Reshaping a minibinder against YhbS

The target was YhbS, a predicted N-acetyltransferase from Pseudomonas, or possibly one domain of it: MHVLIRAATVDDVDTLITIRTSVVQNHLSVEQMADLGITPQVLIDALRTARCAWVAEVDGQASAFSMVDLEAGEVFAMFVLPTHENLGLGRRLMAEAEAALFEHHDRVYLVTDGRDGIRANGFYQRLGWLKAGGADGDDVRYEKRRAR

The starting design was a 73-residue, three-helix minibinder: MISPFWFALLKIHFRALSREDIEEAIRRAREFIRNAEELLRRSRDPFETEDLQDVYDFYVRILEHLEELRARQ

The target site combined hydrophobic residues, including Leu28, Leu36, Ile38 and Phe76, with charged ones such as Arg20, Asp35 and Glu74. The binder's first helix supplied most of the contacts. All structures and binding changes here were computed, not observed.

Provided Arg15His/Val55Ile/Ile62Val was present, the binder's predicted hold loosened relative to the starting baseline. Arg15, on the first helix, had formed salt bridges with target Asp69 and Glu71, which the shorter, mostly neutral histidine lost. That seemed the likeliest cost, since the third-helix substitutions left their contacts much the same.

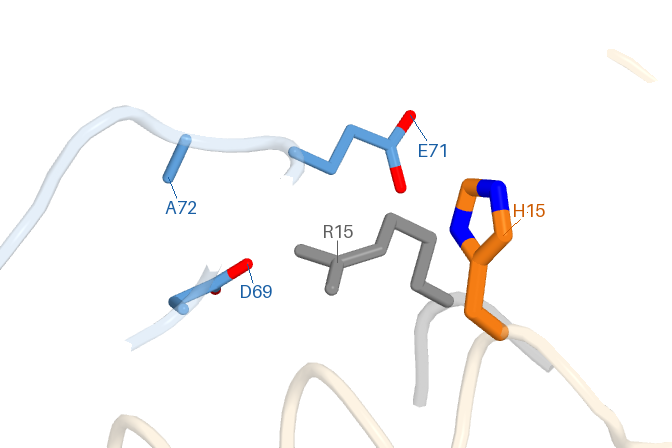
Arg15His near target Asp69 and Glu71, with the old side chain gray, the new one orange and target residues blue. The close-ups each come from a single predicted structure, whose polar contacts are dashed; the text follows the consensus of the predictions, so the two can differ.

After Ala8Val/Leu10Ala, the binder showed a loss in computed affinity. Ala8 had rested against target Phe76, and Leu10 against target Leu36 and Ile38. Valine may have crowded the aromatic ring, but the variant could not be placed reliably.

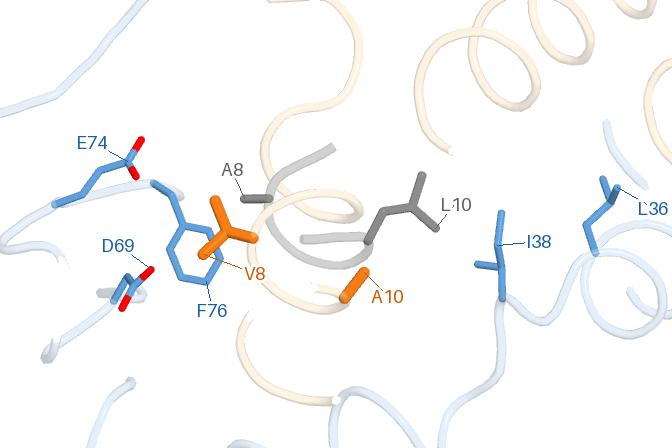
Ala8Val/Leu10Ala beside target Leu36, Ile38 and Phe76.

Taken as a set, Ala8Arg/Tyr59Val/Ile62Asn appeared to strongly disfavor modelled binding. Its placement was uncertain, but arginine plausibly needed too much room beside target Phe76, while the other substitutions removed hydrophobic surface near target Leu36.

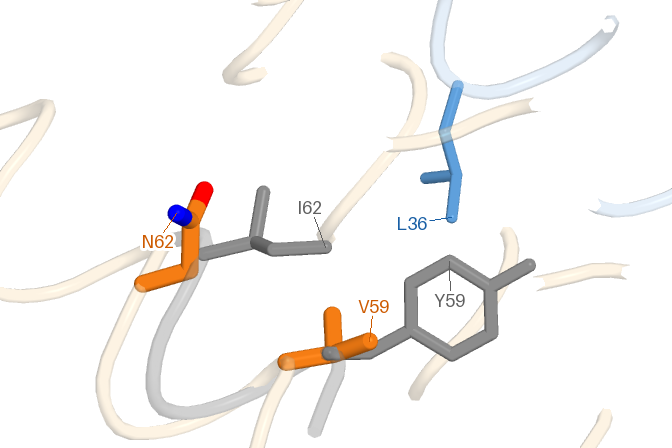
Tyr59Val/Ile62Asn laid onto the earlier pose, beside target Leu36.

With Met1Ser/Asp51Glu present, the predicted hold tightened, and this became the baseline. The terminal methionine had only brushed target His27, whereas serine made a backbone hydrogen bond to it. Binder position 51, on the third helix, had no lasting contact before or after, so the contacts pointed to the terminus without proving it responsible.

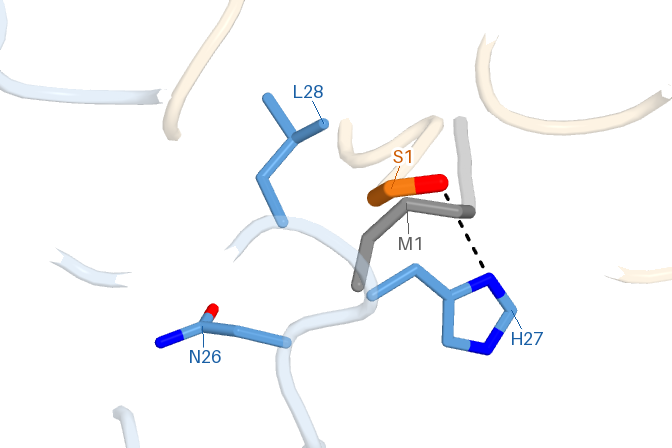
Met1Ser beside target Asn26, His27 and Leu28.

After Ser1Pro/Leu9His/Phe14Leu, computed affinity fell sharply, with no dependable pose. Leu9 had nestled against target Val42, Leu43 and Phe76, a greasy patch probably unsuited to polar histidine. Proline may also have disturbed the terminal hydrogen bond.

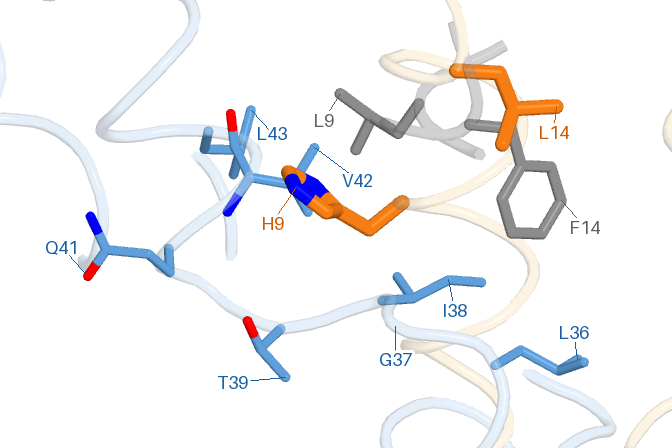
Leu9His/Phe14Leu laid onto the earlier pose, near target Leu36, Val42 and Leu43.

Together, Ile12Met/Arg28His/Val55Glu appeared to weaken predicted binding greatly. Ile12 had lain against target Asp69 and Phe76, Arg28 had grazed target Asp35, and Val55 had met target Leu28. The new geometry was unresolved, though putting a charge against that leucine could have been costly.

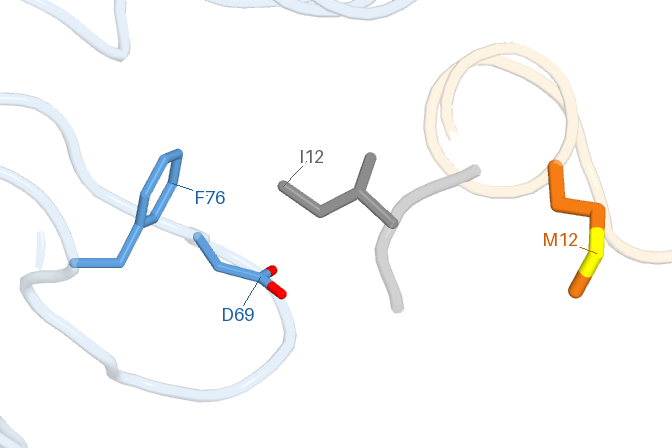
Ile12Met laid onto the earlier pose, beside target Asp69 and Phe76.

With Arg15Gln/Phe58Ile/Ile62Leu, the modelled hold loosened considerably. Neutral glutamine gave up the salt bridges to target Asp69 and Glu71. On the third helix, Ile58 still reached target Leu28, but neither it nor Leu62 sat snugly against target Leu36 as their predecessors had.

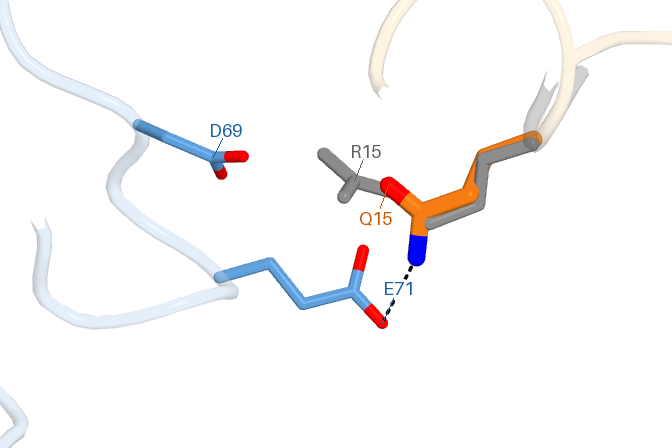
Arg15Gln beside target Asp69 and Glu71.

After Phe14Met/Asp54Ala/Phe58Glu, the binder showed a large predicted loss and no trustworthy placement. Phe14 and Asp54 had made little or no contact, so suspicion fell on replacing Phe58, whose ring had covered target Leu28 and Leu36, with a carboxylate.

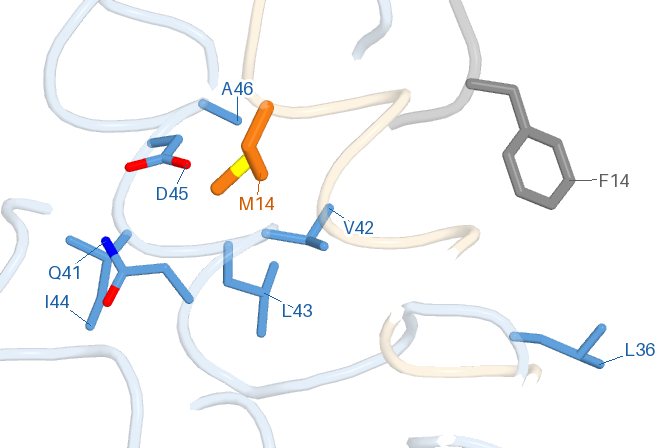
Phe14Met laid onto the earlier pose, with target Leu36 and Val42.

As a group, Trp6Tyr/His13Lys/Tyr59Phe appeared to strongly disfavor computed binding. Trp6 had leaned on target Arg20, Met33 and Ile38 and hydrogen-bonded to target Asn26. His13 had met target Val42, and Tyr59 target Leu36. Without a reliable new pose, the loss could not be traced.

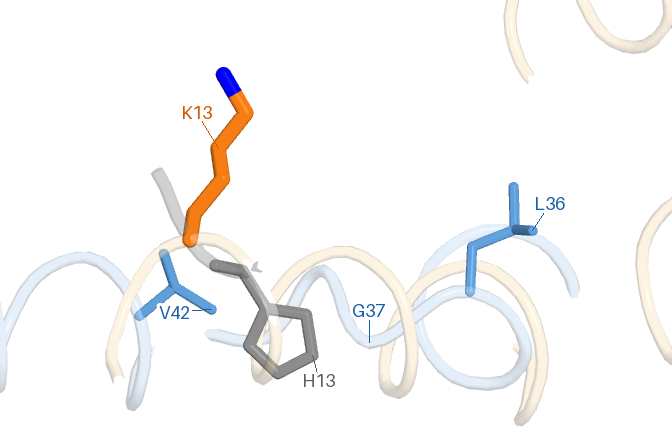
His13Lys laid onto the earlier pose, near target Leu36, Gly37 and Val42.

When Ser1Met/Phe14Leu was present, the predicted hold loosened. Restoring methionine removed the backbone hydrogen bond to target His27, consistent with serine having helped earlier. However, Leu14 also lost a faint contact with target Leu36, and binder Phe32 came away from target Asp35.

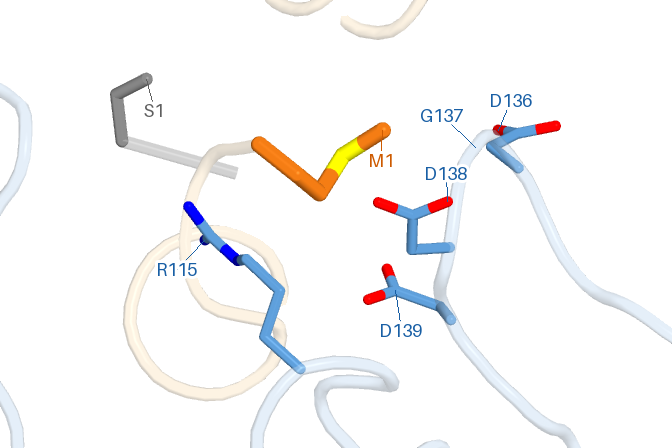
Ser1Met near target Arg115 and Asp139, with the old binder laid onto the new pose.

After Trp6Asp/Leu10Ala/Arg28Lys, the binder gained computed affinity, and all three substitutions entered the baseline. Asp6 kept the hydrogen bond to target Asn26 and formed a salt bridge with target Arg20, where tryptophan had merely rested. On the second helix, Lys28 paired with target Asp35. These complementary charges may have outweighed Ala10's thinner contact with target Leu36 and Ile38.

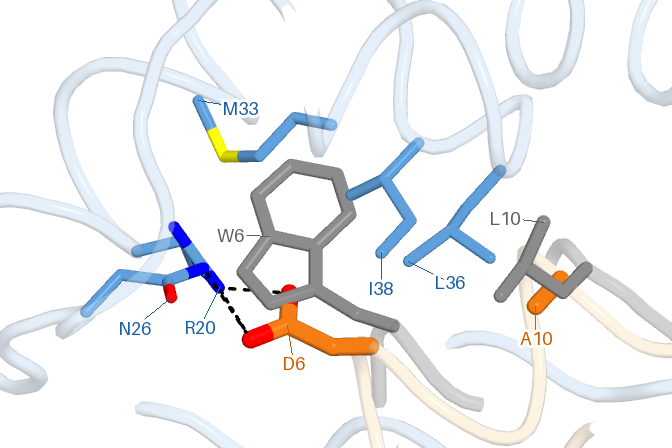
Trp6Asp/Leu10Ala among target Arg20, Asn26, Leu36 and Ile38.

Taken as a pair, His13Tyr/Phe32Tyr appeared neutral for predicted binding, and the baseline stayed. Tyr13 met target Leu36, Gly37 and Val42 just as histidine had. Tyr32 settled against target Gln32 and hydrogen-bonded to target Asp35, perhaps offset by binder Leu9 leaving target Leu43.

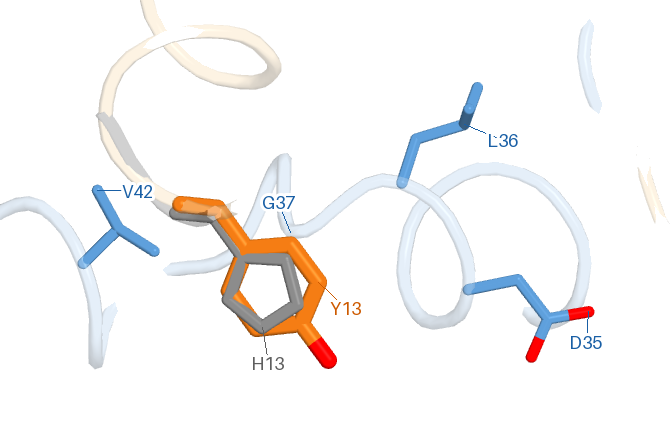
His13Tyr beside target Leu36, Gly37 and Val42.

With Ala8Gly/Glu51Ser/Phe58Gln, the modelled hold loosened greatly and the pose became uncertain. Polar glutamine was probably a poor replacement for a ring spanning target Leu28, Leu36 and Ile38. The other substitutions trimmed side chains that had touched target Phe76 and His27.

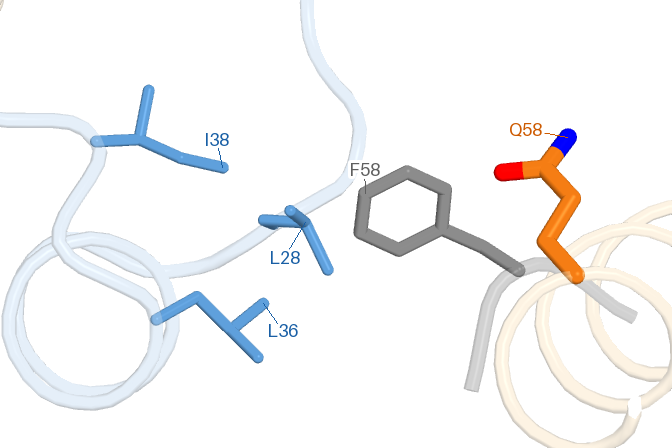
Phe58Gln laid onto the earlier pose, among target Leu28, Leu36 and Ile38.

After Phe14Tyr/Arg15Tyr/Glu51His, predicted affinity dropped steeply and the binder shifted. Neither tyrosine held a stable contact, and the first helix lost its salt bridges to target Asp69, Glu71 and Glu74. New contacts, including a hydrogen bond from His51 to target Asp35, evidently did not compensate.

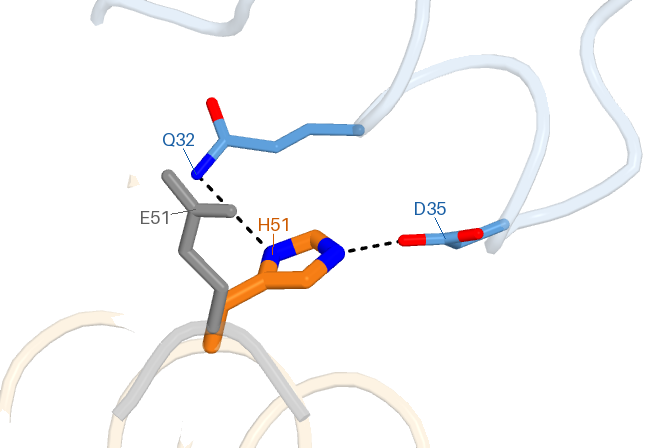
Glu51His near target Gln32 and Asp35, with the old binder laid onto the new pose.

In combination, Lys11Asn/Lys28Phe/Asp54Asn appeared to strongly disfavor modelled binding. No clear pose emerged, but removing the lysines that had paired with target Glu74 and Asp35 was a likely cause. Asp54 had only skimmed target His27.

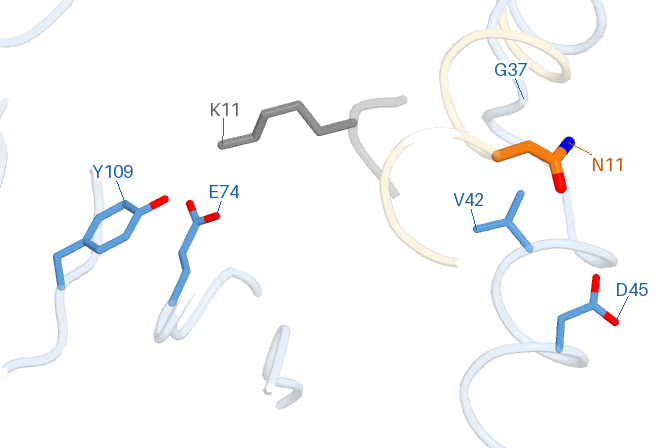
Lys11Asn laid onto the earlier pose, with target Glu74 and Tyr109.

Provided Ser3Asn/Ala10Met/Arg61Lys was present, the predicted hold loosened. The local contacts did not explain why: Asn3 remained peripheral, Met10 reached target Ile38, and Lys61 preserved the salt bridges to target Asp136 and Asp139. Elsewhere, binder Ile12 and His13 lost packing against target Val42 and Leu36, respectively.

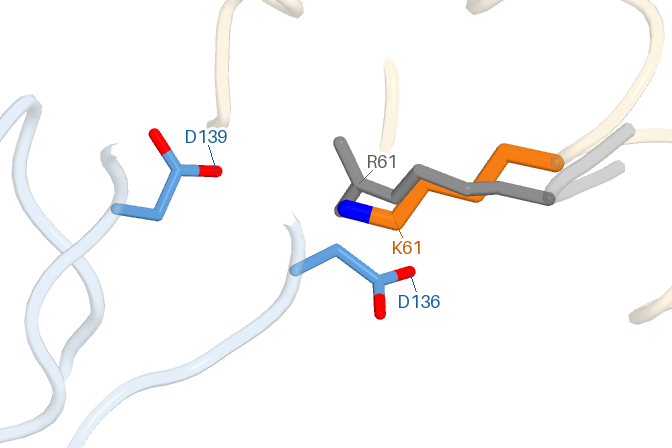
Arg61Lys beside target Asp136 and Asp139.

After Ala8Gly/Phe32Tyr, computed affinity fell far below the baseline, without a reliable pose. Since Tyr32 had been tolerated in an earlier step, glycine was the likelier culprit. It removed the methyl group facing target Phe76 and may have destabilized the first helix.

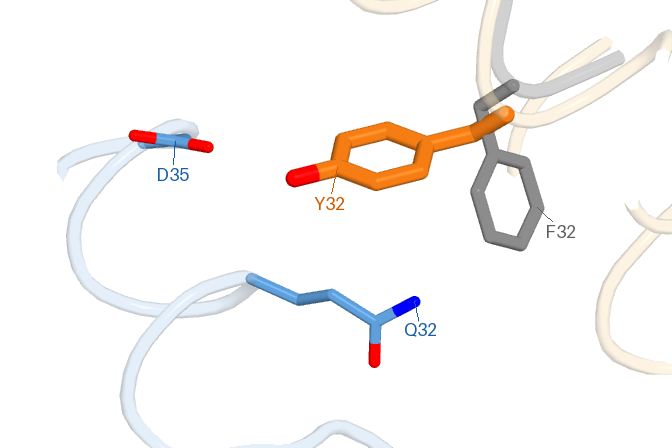
Phe32Tyr laid onto the earlier pose, beside target Gln32 and Asp35.

Taken together, Ile2Arg/Pro4Gln/Phe32Tyr appeared to strongly favor predicted binding and became the baseline. Ile2 had rested on target Leu28. Arg2 instead lay against target Val24 and made backbone hydrogen bonds to target Arg20 and Asn26, despite the nearby positive charge of target Arg115. Gln4 kept proline's contact with target Val111. Where Phe32 had only grazed target Gln32, Tyr32 fitted against target Gln32, Asp35 and Leu36, hydrogen-bonding to the aspartate. This step did not separate their contributions.

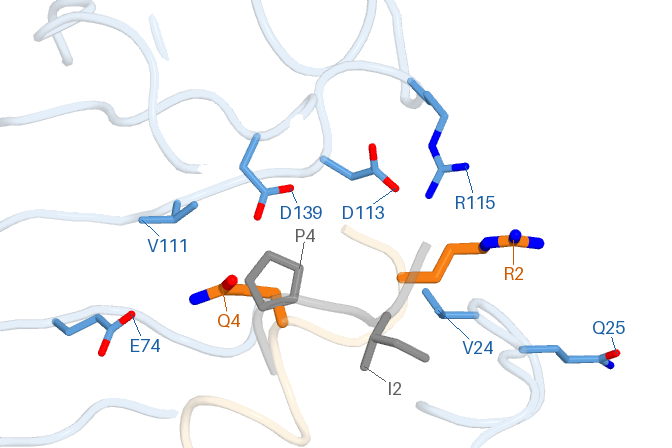
Ile2Arg/Pro4Gln near target Val24, Val111 and Arg115.

With Asp6Leu/Ala10Leu/Lys28Glu, the modelled hold loosened sharply. Leu6 still touched target Leu28 and Met33 but lost the polar bonds to target Arg20 and Asn26. Glu28 reversed the charge facing target Asp35 and lost that salt bridge, while Leu10 simply retained contact with target Ile38.

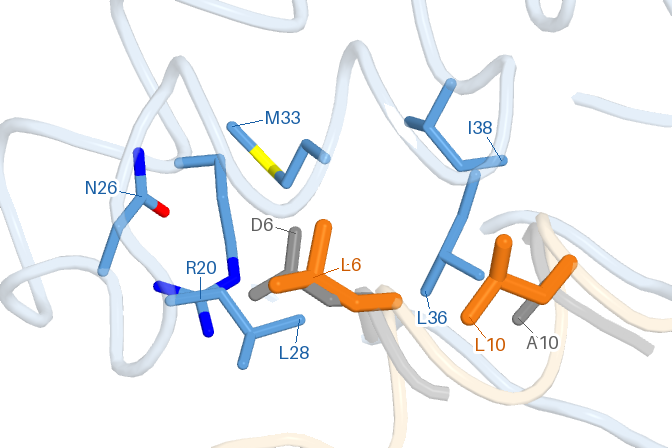
Asp6Leu/Ala10Leu among target Arg20, Asn26, Leu28 and Ile38.

The best design carried Met1Ser/Ile2Arg/Pro4Gln/Trp6Asp/Leu10Ala/Arg28Lys/Phe32Tyr/Asp51Glu. It had a confidently modelled interface and was predicted to bind far better than the start: SRSQFDFALAKIHFRALSREDIEEAIRKAREYIRNAEELLRRSRDPFETEELQDVYDFYVRILEHLEELRARQ

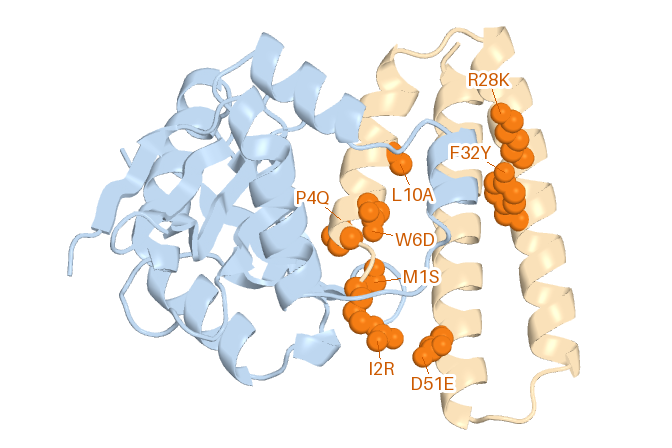
The final complex, with the target pale blue, the binder pale orange and side chains that differ from the start as orange spheres.

Against this target, the predictions favored hydrophobic packing supported by matched charges. On the binder, that meant Ala8, Leu9 and Ile12 around target Phe76, and aromatic Phe58 over target Leu28. Binder Phe5 also packed extensively, though it was never varied. The favored charges were Asp6 facing target Arg20, Lys11 and Arg15 facing the target's Asp69, Glu71 and Glu74, and Lys28 facing target Asp35. The best design also had backbone hydrogen bonds from Ser1 and Arg2, Tyr32 bonded to target Asp35, and Arg61 paired with target Asp136 and Asp139.

The predictions disfavored variants that enlarged or shrank Ala8, put polar side chains at binder positions 9 or 58, or broke the salt bridges. Because substitutions always came in groups, each of these single-position preferences remained an inference.